Student: What is the target, and where does the nanobody sit on it?

Tutor: It is the lactose-specific phosphotransferase enzyme IIA component from Bacillales, part of a bacterial sugar uptake system. The modelled site is a largely helical face that includes the N-terminus.

Student: Here is the target sequence: MDGIELASFEIISSVGAARSSIMEAMQFARQGQFKRAYEKIDEANAYLSDGHKKHVELIQKESSGDQITVTILFMHAEDQFMTTYSLRDVTYEMIAIWEELKSEERPRVK

And here is the starting nanobody: QVQLQESGGGLVQAGGSLRLSCAASGNTFRKIGLGWYRQAPGKEREFVAAINQDGMTLYADSVKGRFTISRDNAKNTVYLQMNSLKPEDTAVYYCASLSGKYWGQGTQVTVSS

How are the mutations judged?

Tutor: Structures and outcomes alike come from a computer model's assessment of the interface, with nothing measured in a lab. Residues are numbered sequentially along each chain, without an antibody scheme. Each trial is compared with the baseline, the best design so far.

Student: The first trial is L58Y, in CDR2. What happens?

Tutor: It is predicted to weaken binding. Binder Leu58 rests against target Met1, Glu5, Leu6 and Phe9, whereas the tyrosine variant cannot be placed reliably. Perhaps the larger, rigid ring fits that patch poorly. Leucine stays.

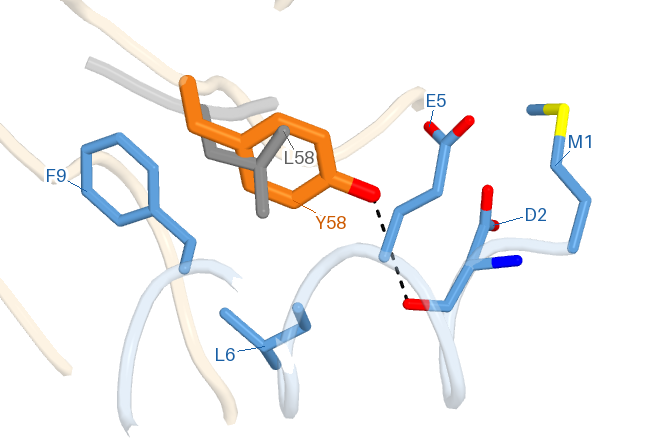
L58Y, with the old side chain gray, the new one orange, and target Met1, Asp2, Glu5, Leu6 and Phe9 blue. Throughout, dashed lines are the polar contacts of just the one model drawn; the text counts only contacts that most of the models share.

Student: What about I32L, in CDR1?

Tutor: That mutation is predicted to be neutral. Both isomers only graze target Ser13 and Tyr47, so moving the branch changes little at the interface. The baseline stands.

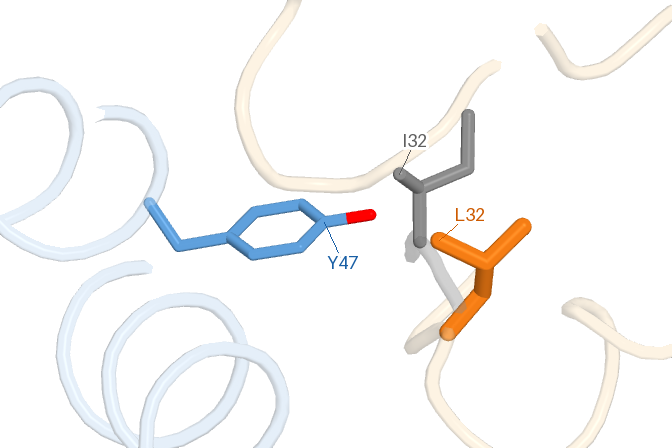
I32L beside target Tyr47.

Student: And L58S/L98S, spanning CDR2 and CDR3?

Tutor: The pair is predicted to impair binding severely and is dropped. Binder Leu98 lies against target Phe9, Glu10 and Ser13, so both leucines touch Phe9. With two small, polar serines, no dependable complex emerges. Lost hydrophobic cover is a likely cause, though the two effects cannot be separated.

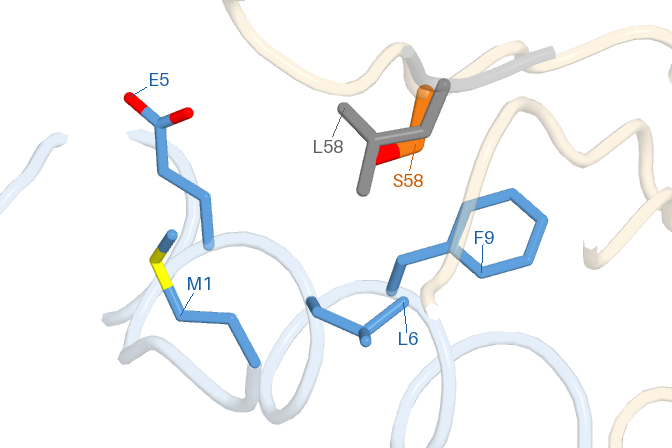
L58S with target Met1, Glu5, Leu6 and Phe9.

Student: How does L98I do by itself?

Tutor: It is predicted to improve binding and joins the baseline. Isoleucine keeps the same three target partners. Elsewhere, a hydrogen bond to target Ser13 from binder Asn52 replaces one from the Gly33 backbone, and binder Met56 reaches target Ile12. The different branching may settle the loops a little differently.

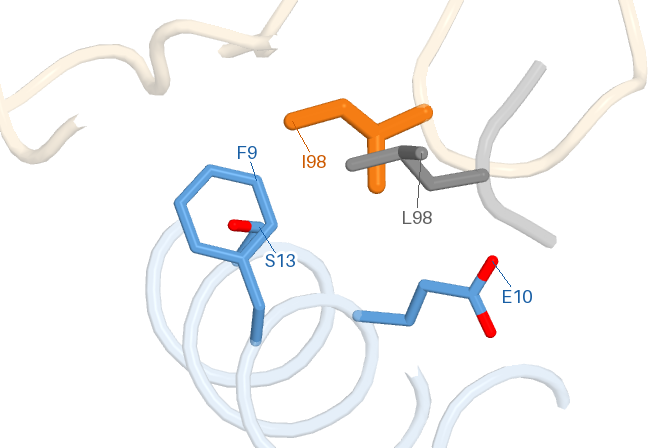
L98I against target Phe9, Glu10 and Ser13.

Student: K31Y/Q53Y/L58M/S99Y changes all three CDRs. What follows?

Tutor: This variant is less likely to bind, by the model, and is not kept. The nanobody shifts. Its Tyr31 meets target Arg19, Ser20 and Met23, while its Tyr53 and Tyr99 hydrogen-bond to target Gln80 and Ser14, respectively. But binder Lys31's salt bridges to target Glu24 and Glu43 disappear, and Met58 retains only target Leu6 and Phe9. The new aromatic contacts apparently fail to repay the losses.

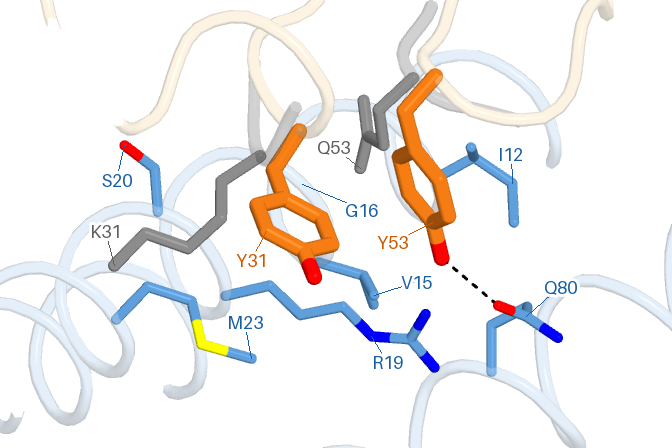
K31Y/Q53Y, with the old binder laid onto the new pose, near target Ile12, Arg19, Ser20, Met23 and Gln80.

Student: What does K31R do?

Tutor: Predicted binding is essentially unchanged, so lysine stays. Arginine preserves the salt bridge to target Glu24 and the hydrogen bond to Ser21, loses Glu43, and leans on Ala17 and Tyr47. Either positive side chain seems to suit this acidic spot, despite target Lys40 nearby.

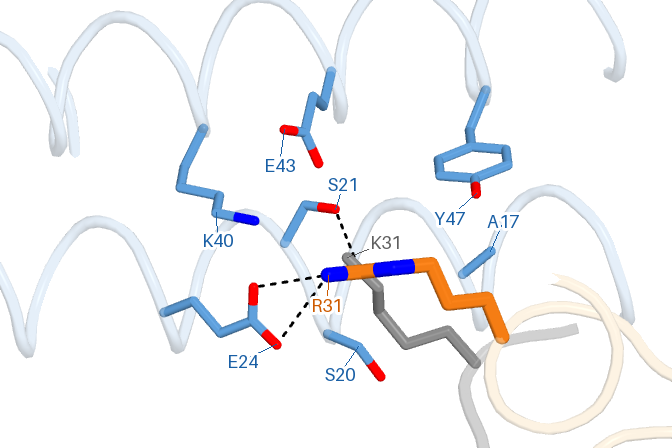
K31R among target Ala17, Ser21, Glu24, Lys40, Glu43 and Tyr47.

Student: How about I32L/S99G, in CDR1 and CDR3?

Tutor: Together they are predicted to strengthen binding, and both are carried forward. Binder Leu32 has no consistent partner, and Gly99 trades serine's faint contact with target Asp50 for one with Glu10. These contacts don't explain the gain. I32L was neutral on an earlier baseline, which hints at a role for glycine's backbone freedom without establishing it.

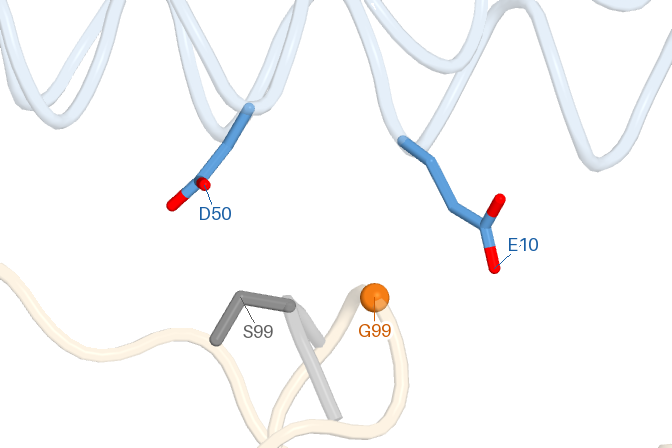
S99G with target Glu10 and Asp50.

Student: Next is N52S/Y59G/I98K/G99L, across CDR2 and CDR3.

Tutor: That set is predicted to be strongly deleterious and is discarded. In the baseline, binder Asn52 and Ile98 both engage target Phe9 and Ser13, while binder Tyr59 and Gly99 hardly reach the target. The variant has no trustworthy placement. A charge in place of Ile98's nonpolar surface may be costly, but any of the four could contribute.

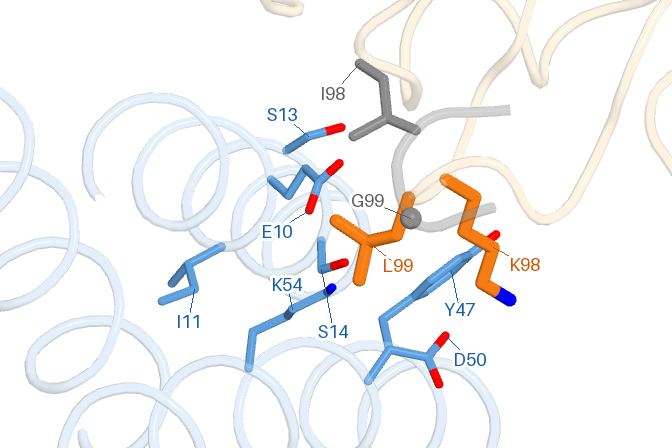
I98K/G99L near target Glu10, Ser13, Ser14, Tyr47, Asp50 and Lys54.

Student: And K31N/A50T, in CDR1 and CDR2?

Tutor: It is predicted to weaken binding, so neither is kept. Short, uncharged Asn31 forms neither salt bridge to target Glu24 and Glu43. Binder Thr50 touches target Phe9 as alanine does, but binder Met56 loses target Ile12 and Leu73. Both the missing charge and the disturbed packing are plausible causes.

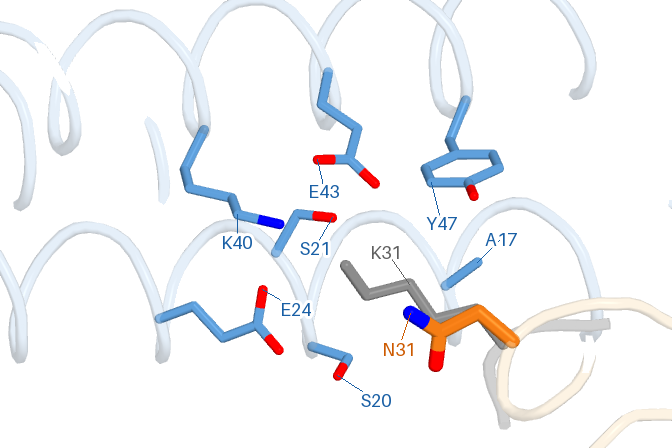
K31N with target Ala17, Ser20, Glu24, Glu43 and Tyr47.

Student: What comes of K31N/N52S/Q53E/M56F, in the same loops?

Tutor: By the model, this design is far less likely to bind, and the baseline holds. The mutations replace the binder's salt-bridging lysine, two residues that hydrogen-bond to target Ser13, and the methionine lying on target Phe9, Ile12 and Leu73. With no reliable structure for the variant, I cannot say which matters most.

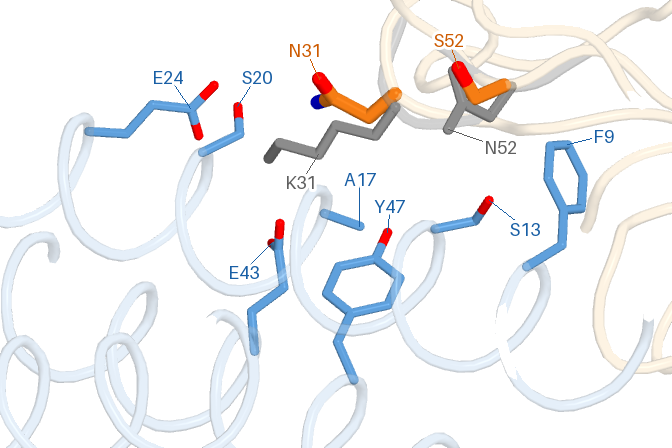
K31N/N52S, laid onto the earlier design's pose, with target Phe9, Ser13, Glu24 and Glu43.

Student: What about M56I alone, in CDR2?

Tutor: It is predicted to impair binding greatly, so methionine stays. Isoleucine keeps target Phe9 but loses Ile12 and Leu73. Binder Asn52 also loses its hydrogen bond to target Ser13, and binder Lys31 its contact with target Tyr47. On this baseline, methionine's long, flexible, nonpolar chain seems to reach where a branched one cannot.

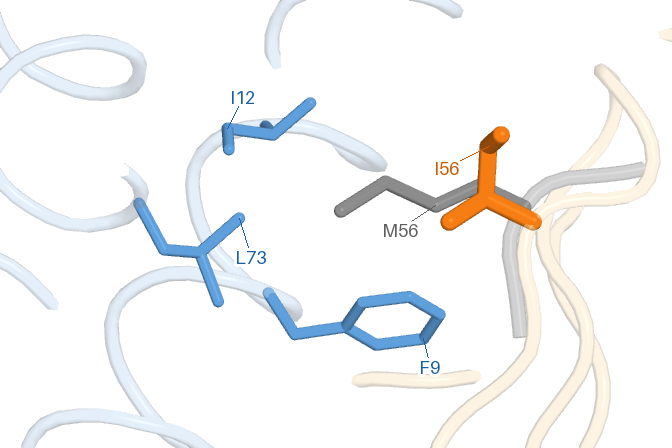
M56I beside target Phe9, Ile12 and Leu73.

Student: And M56R/G99N?

Tutor: The combination is predicted to be deleterious and is set aside. Binder Arg56 also keeps only target Phe9, while Asn99 skims target Ser14, Tyr47 and Asp50. Binder Gly33 regains its hydrogen bond to target Ser13. Arginine has length, but its charged tip may suit the nonpolar patch poorly.

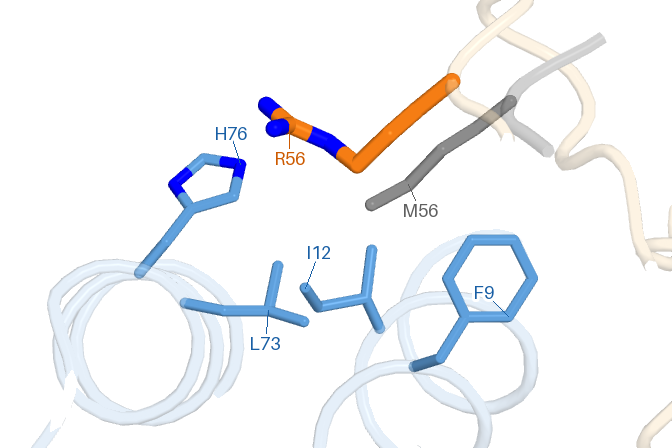
M56R near target Phe9, Ile12, Leu73 and His76.

Student: How does K31H/L58N fare?

Tutor: It is predicted to weaken binding sharply, leaving the baseline in place. Binder His31 hydrogen-bonds to target Glu24 but makes neither salt bridge. Binder Asn58 keeps target Phe9 and lets go of Met1, Glu5 and Leu6. Charge pairing and hydrophobic packing both diminish, and either could account for the drop.

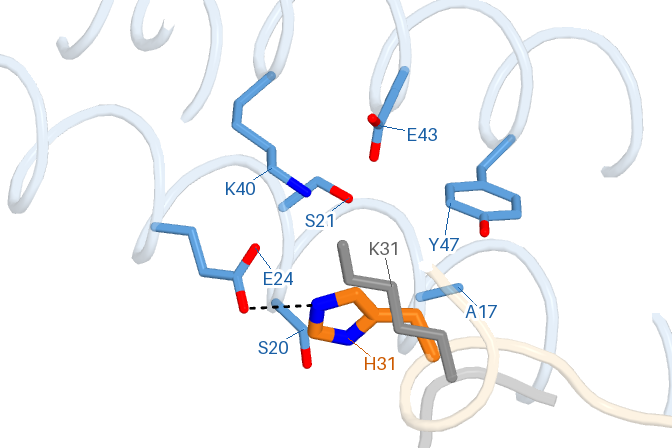
K31H among target Ala17, Ser20, Glu24 and Glu43.

Student: What about the CDR2 neighbours, T57I/L58I?

Tutor: They are predicted to be neutral and are not adopted. Binder position 57 only brushes target Phe9 either way. Ile58 loses target Leu6 but holds Met1, Glu5 and Phe9, suggesting that an aliphatic side chain of leucine's size can serve here.

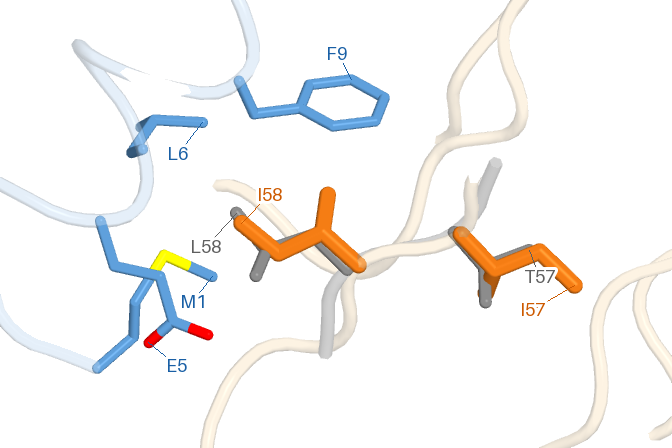
T57I/L58I with target Met1, Glu5, Leu6 and Phe9.

Student: And N52G/Y59H, also in CDR2?

Tutor: The model makes this variant much less likely to bind, so it is dropped. Binder Gly52 lacks asparagine's hydrogen bond to target Ser13 and scarcely meets Phe9, although binder Gly33 picks up a bond to that serine. Position 59 stays marginal, near target Met1. The contacts point toward N52G, but Y59H could act within the nanobody.

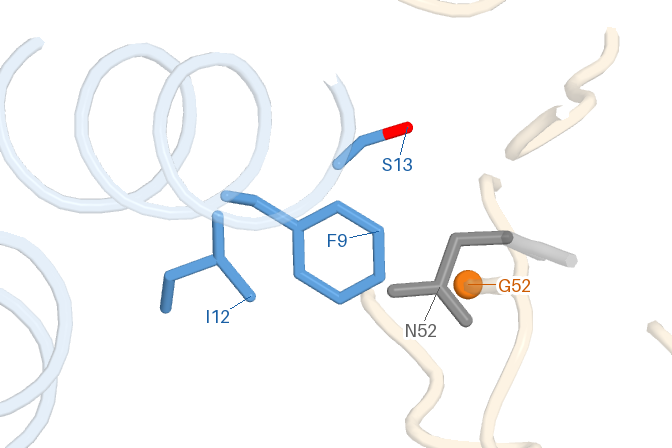
N52G beside target Phe9, Ile12 and Ser13.

Student: What happens with I98D/G99Y, in CDR3?

Tutor: It is predicted to impair binding and is not retained. Binder Asp98 loses isoleucine's hold on target Phe9, Glu10 and Ser13, while Tyr99 covers the latter two. Aspartate offers little nonpolar surface and may be repelled by target Glu10.

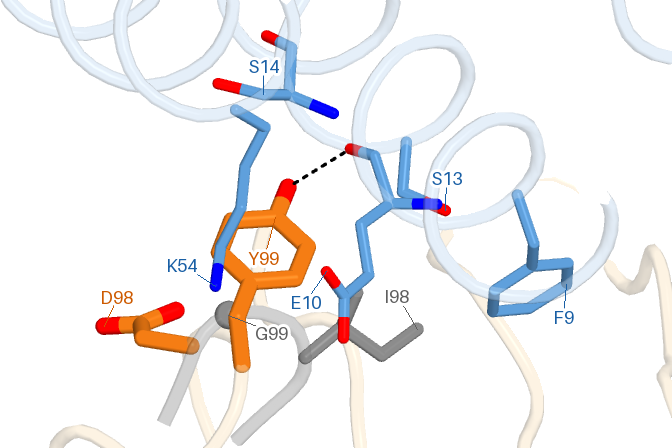
I98D/G99Y with target Phe9, Glu10, Ser13, Ser14 and Lys54.

Student: How about M56F/G99N?

Tutor: This pair is predicted to weaken binding, and the baseline stays. Binder Phe56 reaches target Phe9 and Leu73 but misses Ile12, and Asn99 adds a hydrogen bond to target Asp50. A stiff ring may fit less well than methionine, or giving up glycine may carry its own cost.

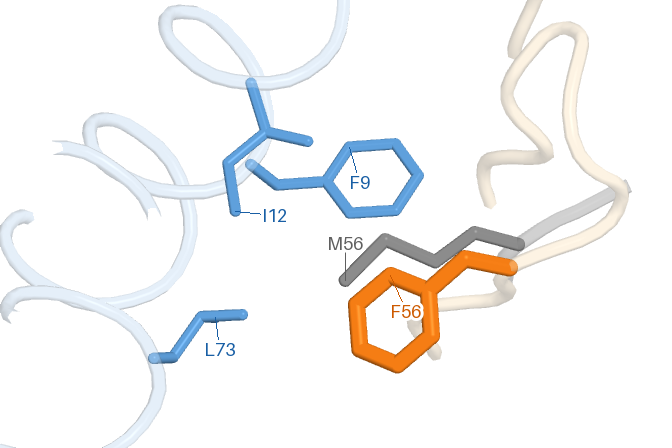
M56F against target Phe9, Ile12 and Leu73.

Student: T28N/M56I/I98L/K101R touches all three CDRs. What is the result?

Tutor: It is predicted to be beneficial, and all four enter the baseline. Where binder Lys101 has no stable partner, Arg101 forms a salt bridge with target Asp50, hydrogen-bonds to the Ala46 backbone and lies against Tyr47. Binder Leu98 keeps its position's packing and adds a backbone hydrogen bond to target Ser14, while Asn28 comes lightly into contact around target Glu24 and Glu43.

Elsewhere, binder Leu32, Gly33 and Tyr37 engage target Tyr47, Ser13 and Glu10, respectively, and binder Asn52 loses its hydrogen bond. Ile56, so costly alone, merely grazes target Phe9. The arginine may compensate, but no mutation is isolated here.

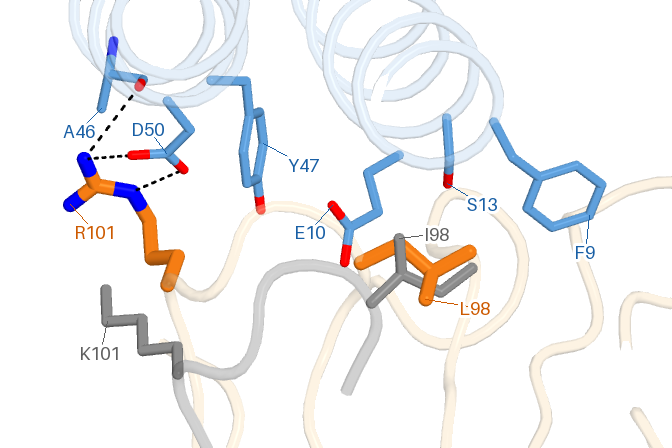
I98L/K101R with target Phe9, Glu10, Ser13, Ala46, Tyr47 and Asp50.

Student: And I56V/R101K?

Tutor: That is predicted to impair binding severely, so neither is kept. Binder Val56 sits against target Phe9, but Lys101 retains only target Tyr47, losing Ala46 and Asp50. Arginine's broad guanidinium group may bridge partners that lysine cannot, although the valine could share responsibility.

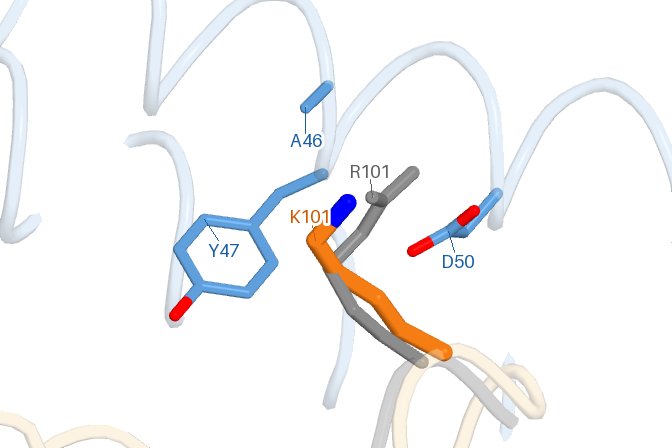
R101K beside target Ala46, Tyr47 and Asp50.

Student: Which design comes out best overall?

Tutor: The one carrying T28N/I32L/M56I/S99G/K101R, with position 98 back at leucine. It is predicted to bind far better than the start, with a confidently modelled interface. Its sequence is: QVQLQESGGGLVQAGGSLRLSCAASGNNFRKLGLGWYRQAPGKEREFVAAINQDGITLYADSVKGRFTISRDNAKNTVYLQMNSLKPEDTAVYYCASLGGRYWGQGTQVTVSS

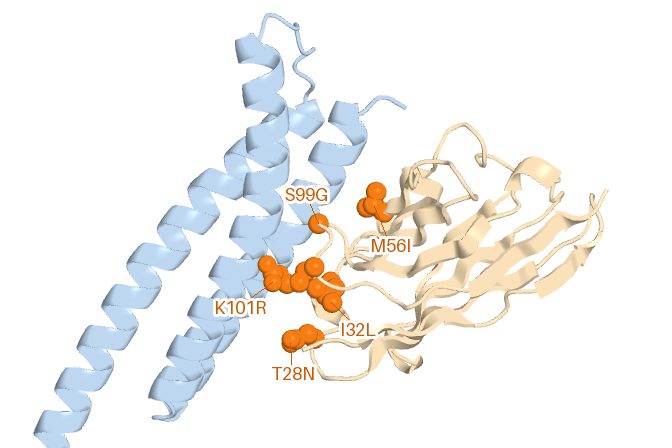
The final complex, with the target pale blue, the binder pale orange, and side chains that differ from the start as orange spheres.

Student: So what does this target want from a binder?

Tutor: The predictions favor leucine or isoleucine at binder positions 58 and 98, around target Phe9, with binder Ala50 and Asn52 alongside. They favor a positive residue at 31, facing target Glu24 and Glu43, and arginine at 101, facing target Ala46, Tyr47 and Asp50. In support, binder Gly33 and Gln53 hydrogen-bond to target Ser13, binder Tyr102 to target Tyr47, and framework Tyr37, Phe47 and Asp61 hold the target's N-terminal stretch.

The predictions disfavor tyrosine or small polar residues at 58, polar or charged ones at 98, losing the charge at 31, and shrinking Asn52, though much of that evidence comes from combined mutations. Glycine appears to suit 99. Position 56 depends on context: methionine is favored while it reaches target Ile12 and Leu73, and isoleucine appears in an improved design only alongside other changes, including Arg101.